# Side-chain swaps in a nanobody against a Vibrionales lipoprotein

The target is a lipoprotein SmpA/OmlA domain-containing protein from Vibrionales.

Target sequence: MRIIILALAALTAACSSQISSTEEHIQQYIGSNITDVQERYLTERSRPISFWESRNYAWVETQNALDNGYTLHAFKNPLRDCTINWVVNASGVIESGSPSGTMCSP

Starting nanobody, numbered sequentially along the chain: QVQLQESGGGLVQPGGSLRLSCAASGSISDHHNIGWYRQDPGKGRELVALILMRDRPVYAGSVKGRFTISRDNAKNTVYLEMSSLKPEDTAVYYCNANQRIYRYKGQNFWGQGTQVTVSS

The predicted pose of the binder on its target:
């Protein structure tokens, strides 16, 4: 499965043609506990890398402390230029998720 | 459709100050977390400062006390006041607006970046 899904999602009308399935997925987790995304992304599993291929991999996490008990959890895709930057409060709740990199949108 | 344009970068000496601006060409609302990331070549983007709900700022530990983020809703602009600059602050600085409200639509916007260089 190519990133065609991301390209199709990014063709939504209104304010941005750059909205992607990654960004839509991120929005579903705002307000959830960081452990939900850690389980989804950091567990090795078969994930599409093209239309005809899947590969078993996990995203890679790094964490950096922020002020006031906040933590940045950066989830990097090992196969392409895409990072999801989760800003997490002291209770473990996700308050922001920002994708960065040239390959997060199809 | 929202576009973000950064400005105010440049070359400064250690200990100097700069003010970065991020002007939006569309409606940025209370539904967006807006802030600044920075990136060295070959590295990932690092969060610098973010304005969360109720205009609550959050800073990376490396800039706390030296940088101040603010916004002017009348001008649709976000600022990063940088002082006591160090060579480690050298990077391309990107403005980011990310939709705060979940379900149905994600809206994530990045600017083109502005270079900040701190060296003697």
């Amino acid at each position: 499965m190519r990133i065609i899904i991301l390209a199709l999602a990014a063709l939504t009308a209104a304010c941005s043609s750059q909205i992607s399935s990654t960004e839509e997925h991120i929005q579903q987790y705002i307000g959830s506990n960081i452990t939900d995304v850690q389980e989804r992304y950091l567990t090795e599993r078969s994930r599409p890398i093209s239309f005809w291929e899947s590969r078993n991999y996990a995203w890679v996490e790094t964490q950096n402390a922020l002020d006031n008990g906040y933590t940045l959890h950066a989830f990097k895709n090992p196969l392409r230029d895409c990072t999801i930057n989760w800003v997490v409060n002291a209770s473990g709740v996700i308050e922001s998720g920002s994708p960065s990199g040239t390959m997060c949108s199809p | 459709q929202v576009q973000l344009q950064e400005s105010g970068g440049g070359l400064v000496q250690p200990g100097g100050s700069l003010r970065l601006s991020c002007a939006a060409s569309g409606s940025i609302s209370d539904h967006h977390n807006i802030g600044w990331y920075r990136q060295d070549p070959g590295k990932g983007r690092e969060l610098v400062a973010l304005i969360l709900m109720r205009d609550r700022p959050v800073y990376a530990g490396s800039v706390k006390g030296r940088f101040t983020i603010s916004r002017d809703n009348a001008k649709n602009t976000v600022y990063l006041e940088m002082s006591s600059l160090k060579p480690e602050d050298t990077a391309v600085y990107y403005c980011n607006a990310n939709q705060r409200i979940y379900r149905y639509k994600g809206q994530n916007f990045w600017g083109q970046g502005t270079q900040v260089t701190v060296s003697s």

All structures and binding effects here are computational predictions, not experimental measurements.

## V58L

Does V58L make the nanobody a weaker binder of the target?

Prediction: Yes, a weaker binder. In the parent, here the starting design, V58 in CDR2 rests against the target's Y70. With leucine there is no reliable pose, which suggests that the longer side chain fits poorly.

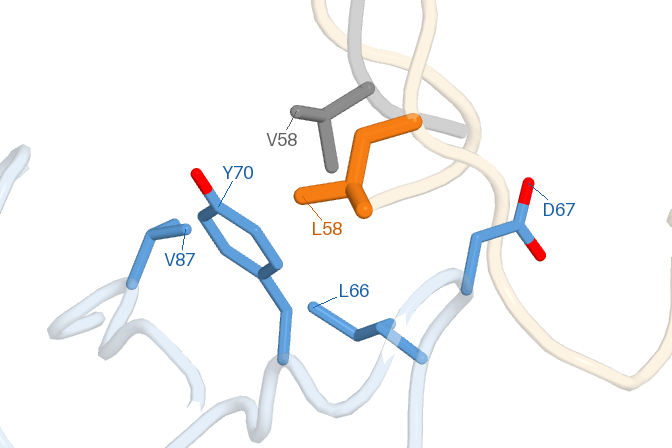
V58L near target L66, D67, Y70 and V87, with the old side chain gray, the new one orange and target residues blue. These views use one predicted model apiece and draw its polar contacts as dashes; a bond that most other predictions lack is treated as absent in the text.

## V58M

Is complex formation favoured or disfavoured by V58M?

Prediction: Disfavoured. Methionine is hydrophobic and flexible, yet this variant also lacks a dependable placement. The spot beside target Y70 may suit valine's compact, branched shape.

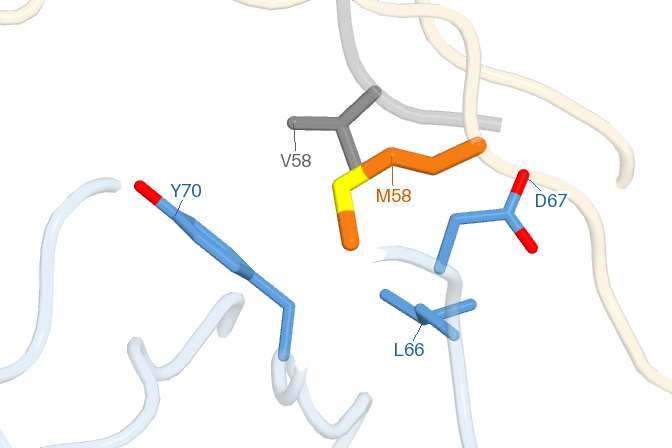
V58M near target L66, D67 and Y70.

## Q99E

Suppose Q99E were present. Would the nanobody become a poorer binder?

Prediction: No, about as good as before. Q99 in CDR3 hydrogen-bonds to target Q27 through its backbone, whereas glutamate makes no lasting contact. That bond apparently matters little here, and the parent is retained.

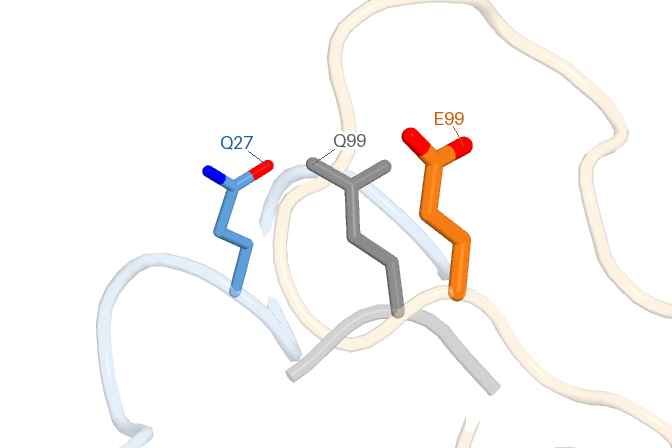
Q99E near target Q27.

## R100N

Would R100N be likely to compromise the nanobody's hold on the target?

Prediction: Unlikely; the hold would probably tighten greatly. R100 in CDR3 only grazes target Q27 and I30. Asparagine lies against target I26 and hydrogen-bonds to the backbone of target G97, including a backbone-to-backbone link. A short, neutral amide seems to fit between helix and strand better than a long, charged arginine.

Elsewhere, binder Y37, N98 and Y104 gain contacts with target L72, S98 and Q27, respectively, while binder N33 leaves target E95 and binder N108 leaves target E23. This variant becomes the parent.

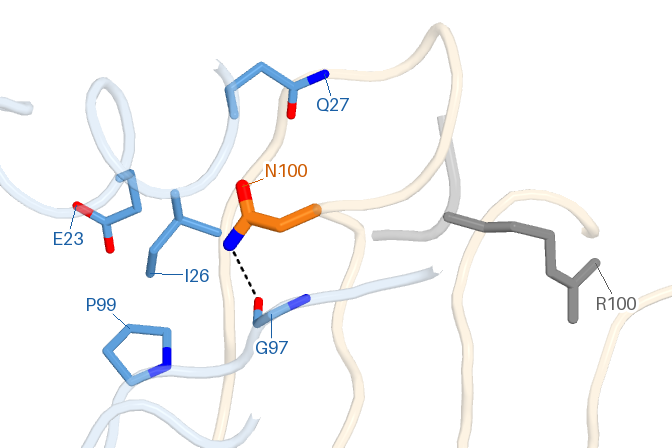
R100N near target E23, I26, Q27, G97 and P99, with the old binder laid onto the new pose.

## V58A

Does V58A give the target a stronger partner than the parent?

Prediction: No, a far weaker one. Alanine removes the two methyl groups with which valine can meet target Y70, and the pose becomes uncertain. Since both smaller and larger replacements lose ground, this position seems to need a close match in shape.

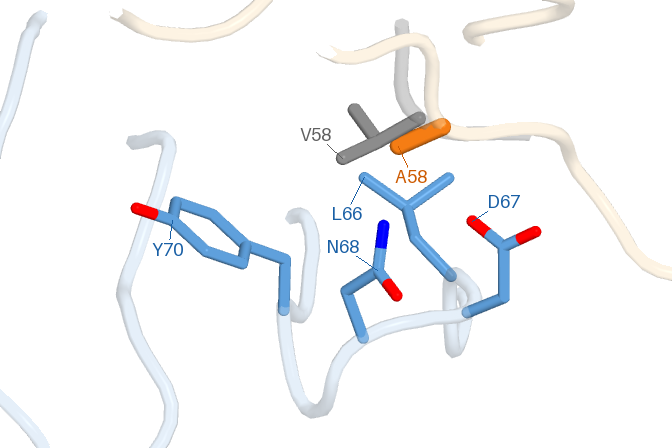
V58A near target L66, D67, N68 and Y70.

## N33L

Is the nanobody a weaker binder with N33L?

Prediction: Yes, much weaker. In the parent, N33 in CDR1 hydrogen-bonds to target S96. Leucine is similar in size but its side chain cannot form that bond, and no trustworthy complex emerges. This part of the strand probably needs a polar partner.

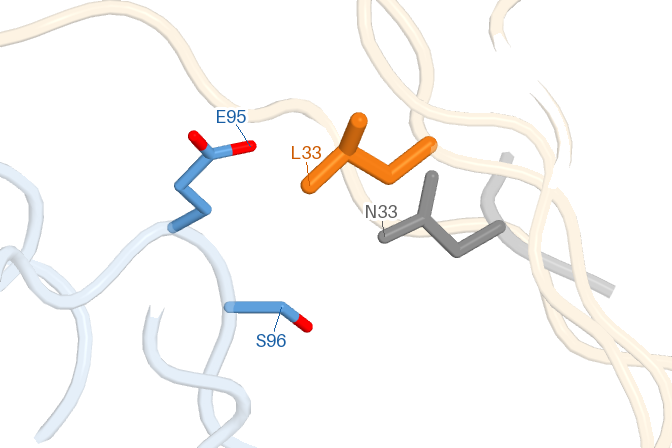
N33L near target E95 and S96.

## Y59M

Does Y59M favour or disfavour formation of the complex?

Prediction: It disfavours it. Y59 in CDR2 hydrogen-bonds to target D67 through its backbone, and methionine keeps those bonds while adding some packing. However, binder K64 loses its salt bridge to target D67, and binder Y37 and L50 slip off target L72 and V87, although binder R56 gains a salt bridge to target E95. The tyrosine ring may help position the surrounding binder surface.

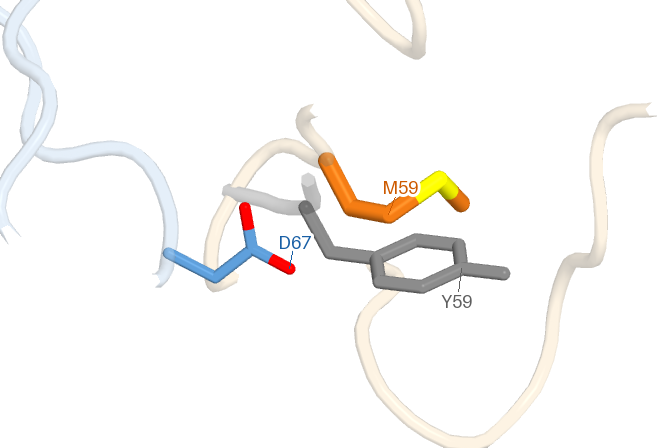
Y59M near target D67.

## N98H

With N98H in place, would the nanobody be a poorer binder?

Prediction: Yes, a poorer one. N98 in CDR3 hydrogen-bonds to the backbone of target G97 and sits against target S98. Histidine preserves both interactions and also presses on target G97 and P99. Among other shifts, binder N100 moves from target I26 to I30. The bulkier ring may displace the loop, so broader contact need not mean a better fit.

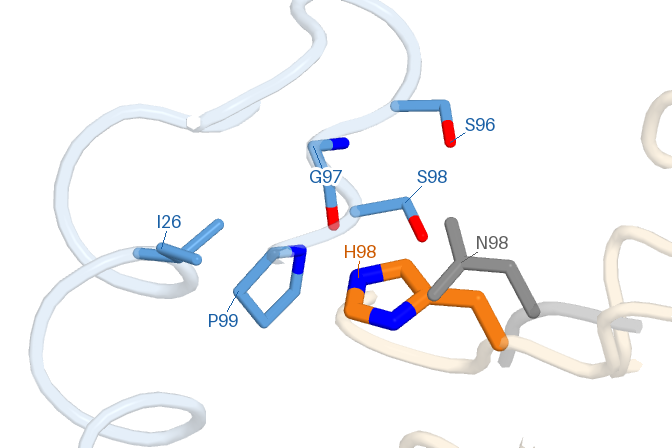
N98H near target I26, S96, G97, S98 and P99.

## K105P

Is K105P likely to compromise the hold on the target?

Prediction: Yes, it probably loosens it. K105 in CDR3 leans on target Q27, which proline only brushes. Binder N100 also loses its packing on target I26 and its backbone-to-backbone bond with target G97. Proline restricts the backbone, so it plausibly distorts the loop that presents N100.

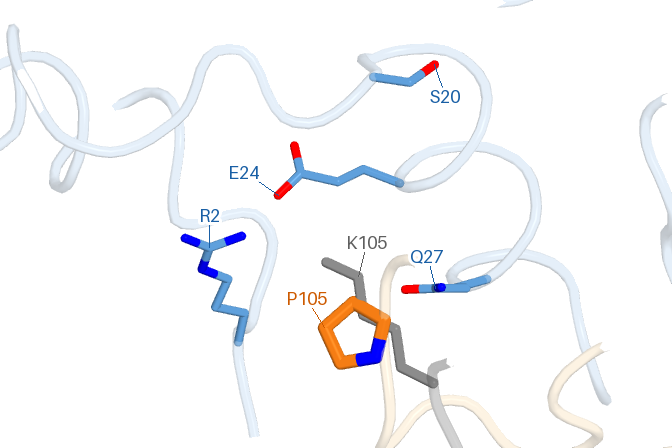
K105P near target R2, S20, E24 and Q27.

## N98S

Would the target find a stronger partner in the N98S variant than in the parent?

Prediction: No, a much weaker one. The modelled complex is too uncertain to show what replaces asparagine's contacts with target G97 and S98. Serine is polar but may be too short to reach the strand. Together with histidine, it suggests that size matters alongside hydrogen bonding.

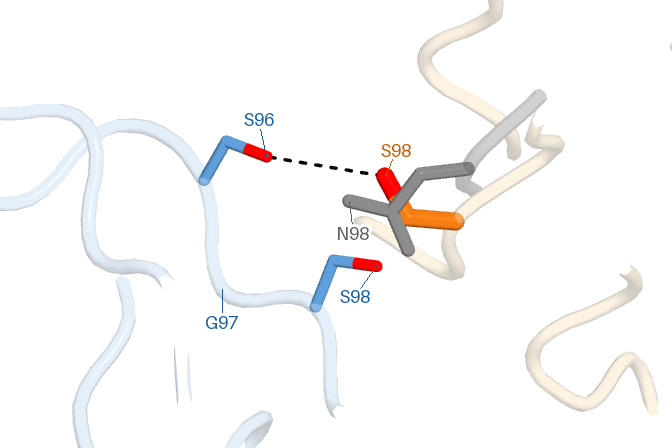
N98S near target S96, G97 and S98.

## L52I

Does L52I weaken binding to the target?

Prediction: Yes, binding is weaker. Leucine and isoleucine at this CDR2 position both lie against target Y70, and the variant even adds a salt bridge between binder K105 and target E24. The contacts do not explain the decline.

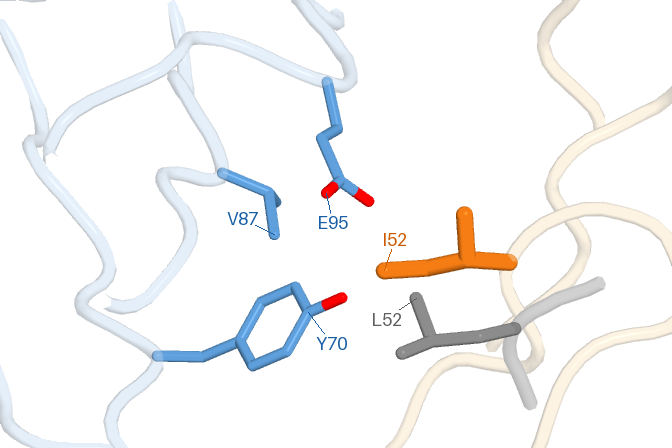
L52I near target Y70, V87 and E95.

## N100Q

Is association with the target favoured or disfavoured by N100Q?

Prediction: Disfavoured. Glutamine still hydrogen-bonds to the backbone of target G97, but the backbone-to-backbone link goes, and packing moves from target I26 to I30 and G97. Binder N33 and N108 also lose their hydrogen bonds to target S96 and S98. As with arginine, the side chain may be too long to let the binder settle against the strand.

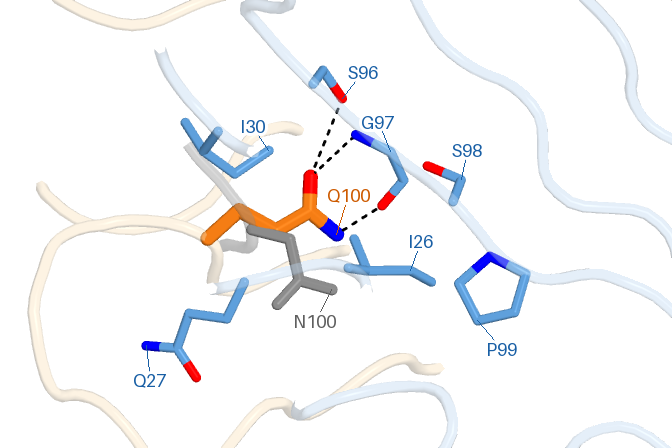
N100Q near target I26, Q27, I30, S96, G97, S98 and P99.

## G106L

Suppose the nanobody carried G106L. Would it be a poorer binder?

Prediction: No, a far better one. G106 in CDR3 has no persistent contact with the target. Leucine reaches target E23 and Q27 on the helix and P99 on the strand, probably covering their nonpolar portions and bridging the two elements.

Binder R56 gains a salt bridge to target E95, binder N100 shifts from target I26 to I30, and binder Y37 and L50 leave target L72 and V87. The same shifts accompany N98H, so leucine's own packing is the likelier source of the gain. This variant, carrying R100N + G106L, becomes the parent.

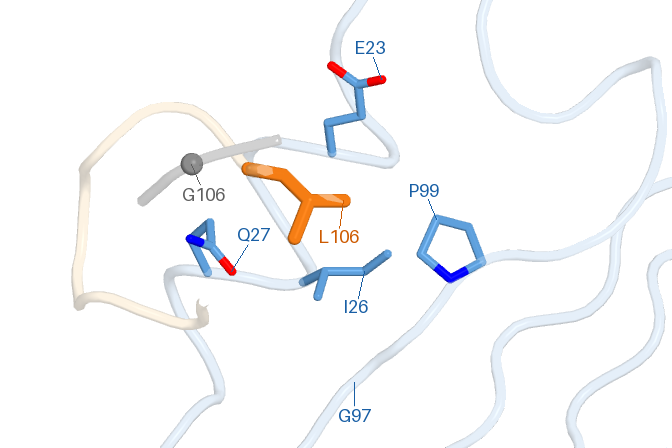
G106L near target E23, I26, Q27, G97 and P99, with the old binder laid onto the new pose.

## L106V

Would L106V be expected to compromise the nanobody's grip?

Prediction: Yes, the grip probably weakens. Valine still meets target E23 and Q27 but falls short of P99. This supports the idea that position 106 works best when it spans helix and strand.

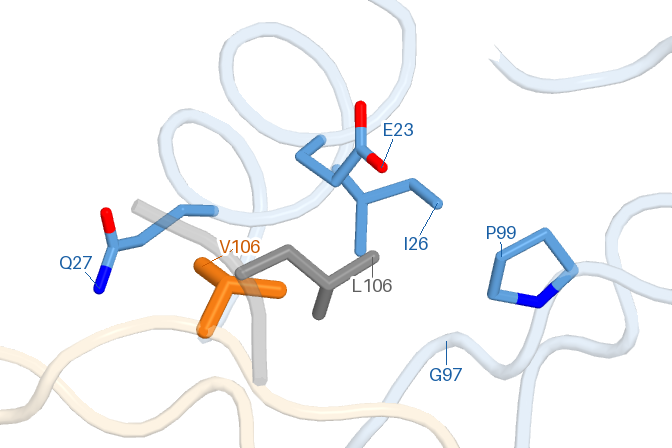
L106V near target E23, I26, Q27, G97 and P99.

## Y104L

Does Y104L offer the target a stronger partner than the parent does?

Prediction: No, a weaker one. Y104 in CDR3 makes a backbone hydrogen bond to target Q27, whereas leucine only skims target E24 and Q27. A hydrogen bond to target S98 also passes from binder N108 to binder N98. Because the bond lost at position 104 uses the backbone, the ring may act indirectly by shaping the loop.

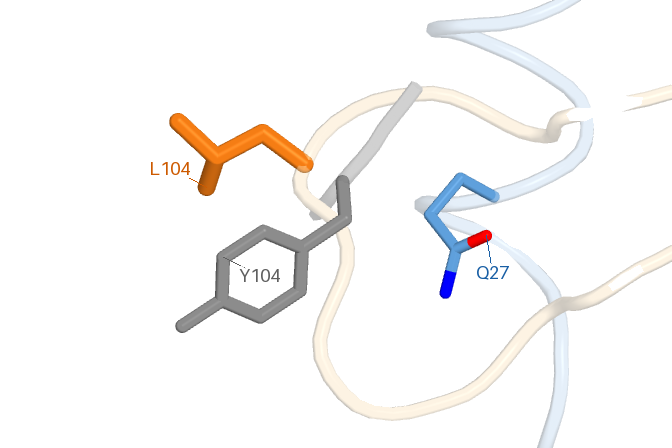
Y104L near target Q27.

## K105R

Does K105R leave the nanobody a weaker binder?

Prediction: Not weaker, just about equivalent. In this parent, K105 makes only glancing contact with target Q27, as does arginine. Both are long, flexible and positive, and neither restricts the backbone as proline does. The parent is retained.

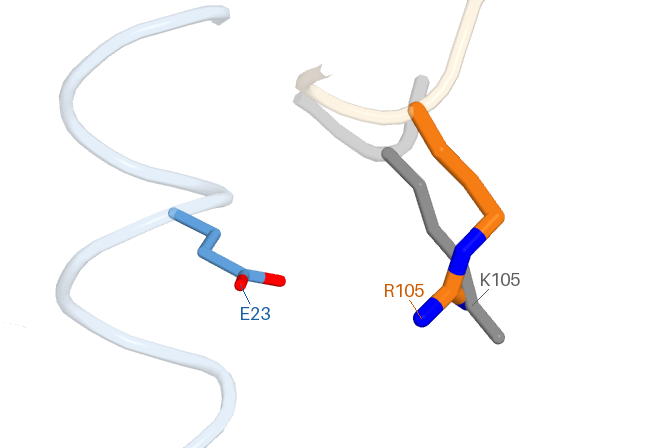
K105R near target E23.

## N108V

Is complex formation favoured or disfavoured by N108V?

Prediction: Strongly disfavoured. N108 in CDR3 hydrogen-bonds to target S98 and to the backbone of target P99, while also resting against that proline. With valine, the binder has no well-defined position. Losing the amide beside these polar groups is a plausible cause.

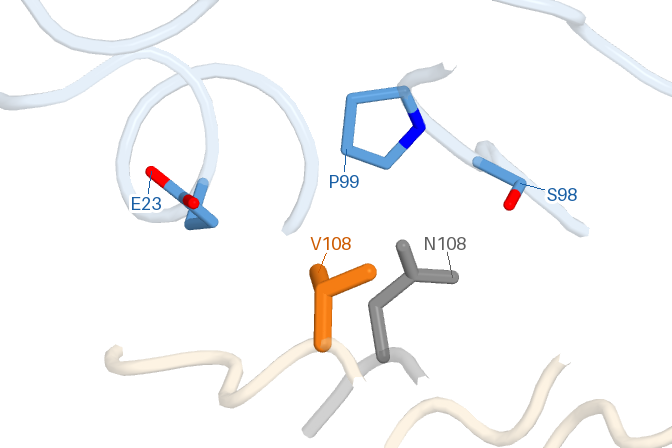
N108V near target E23, S98 and P99.

## What this target wants from a binder

The best design carries R100N + G106L. It is predicted to bind far better than the starting nanobody, and its interface is modelled with confidence.

Final sequence: QVQLQESGGGLVQPGGSLRLSCAASGSISDHHNIGWYRQDPGKGRELVALILMRDRPVYAGSVKGRFTISRDNAKNTVYLEMSSLKPEDTAVYYCNANQNIYRYKLQNFWGQGTQVTVSS

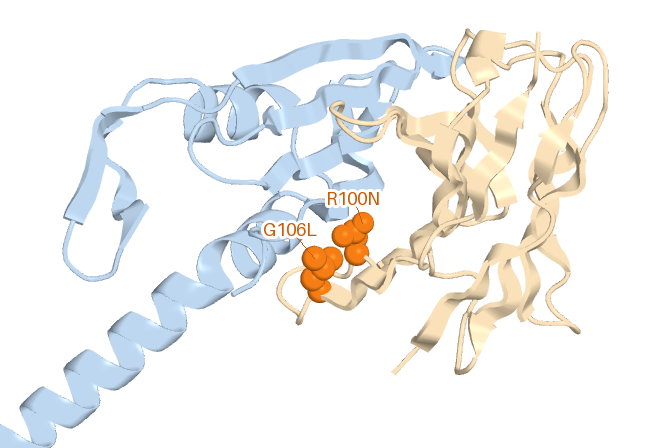
The whole final complex, with the target pale blue, the binder pale orange and the side chains at positions 100 and 106 as orange spheres.

The predictions favour short polar side chains along the target's S96 to P99 strand. Asparagine outperforms every alternative tried at binder positions 33, 98, 100 and 108. In the final model, binder N100 links that strand to target Q27, and binder N96 and W110 add hydrogen bonds to the strand.

They also favour closely fitted hydrophobic side chains: leucine at binder position 106, long enough to span target E23, Q27 and P99, and valine at 58 and leucine at 52 against target Y70. Binder L47 covers target L66 and L72, while salt bridges join binder R56 to target E95 and binder K64 to target D67, though these three positions are untested.

Tyrosine is preferred at binder positions 59 and 104, even though their hydrogen bonds use the backbone. Q99E and K105R appear tolerated but bring no gain. The predictions argue against putting nonpolar residues in place of the strand-facing asparagines, resizing positions 58, 98 or 100, shortening position 106, and placing proline at 105.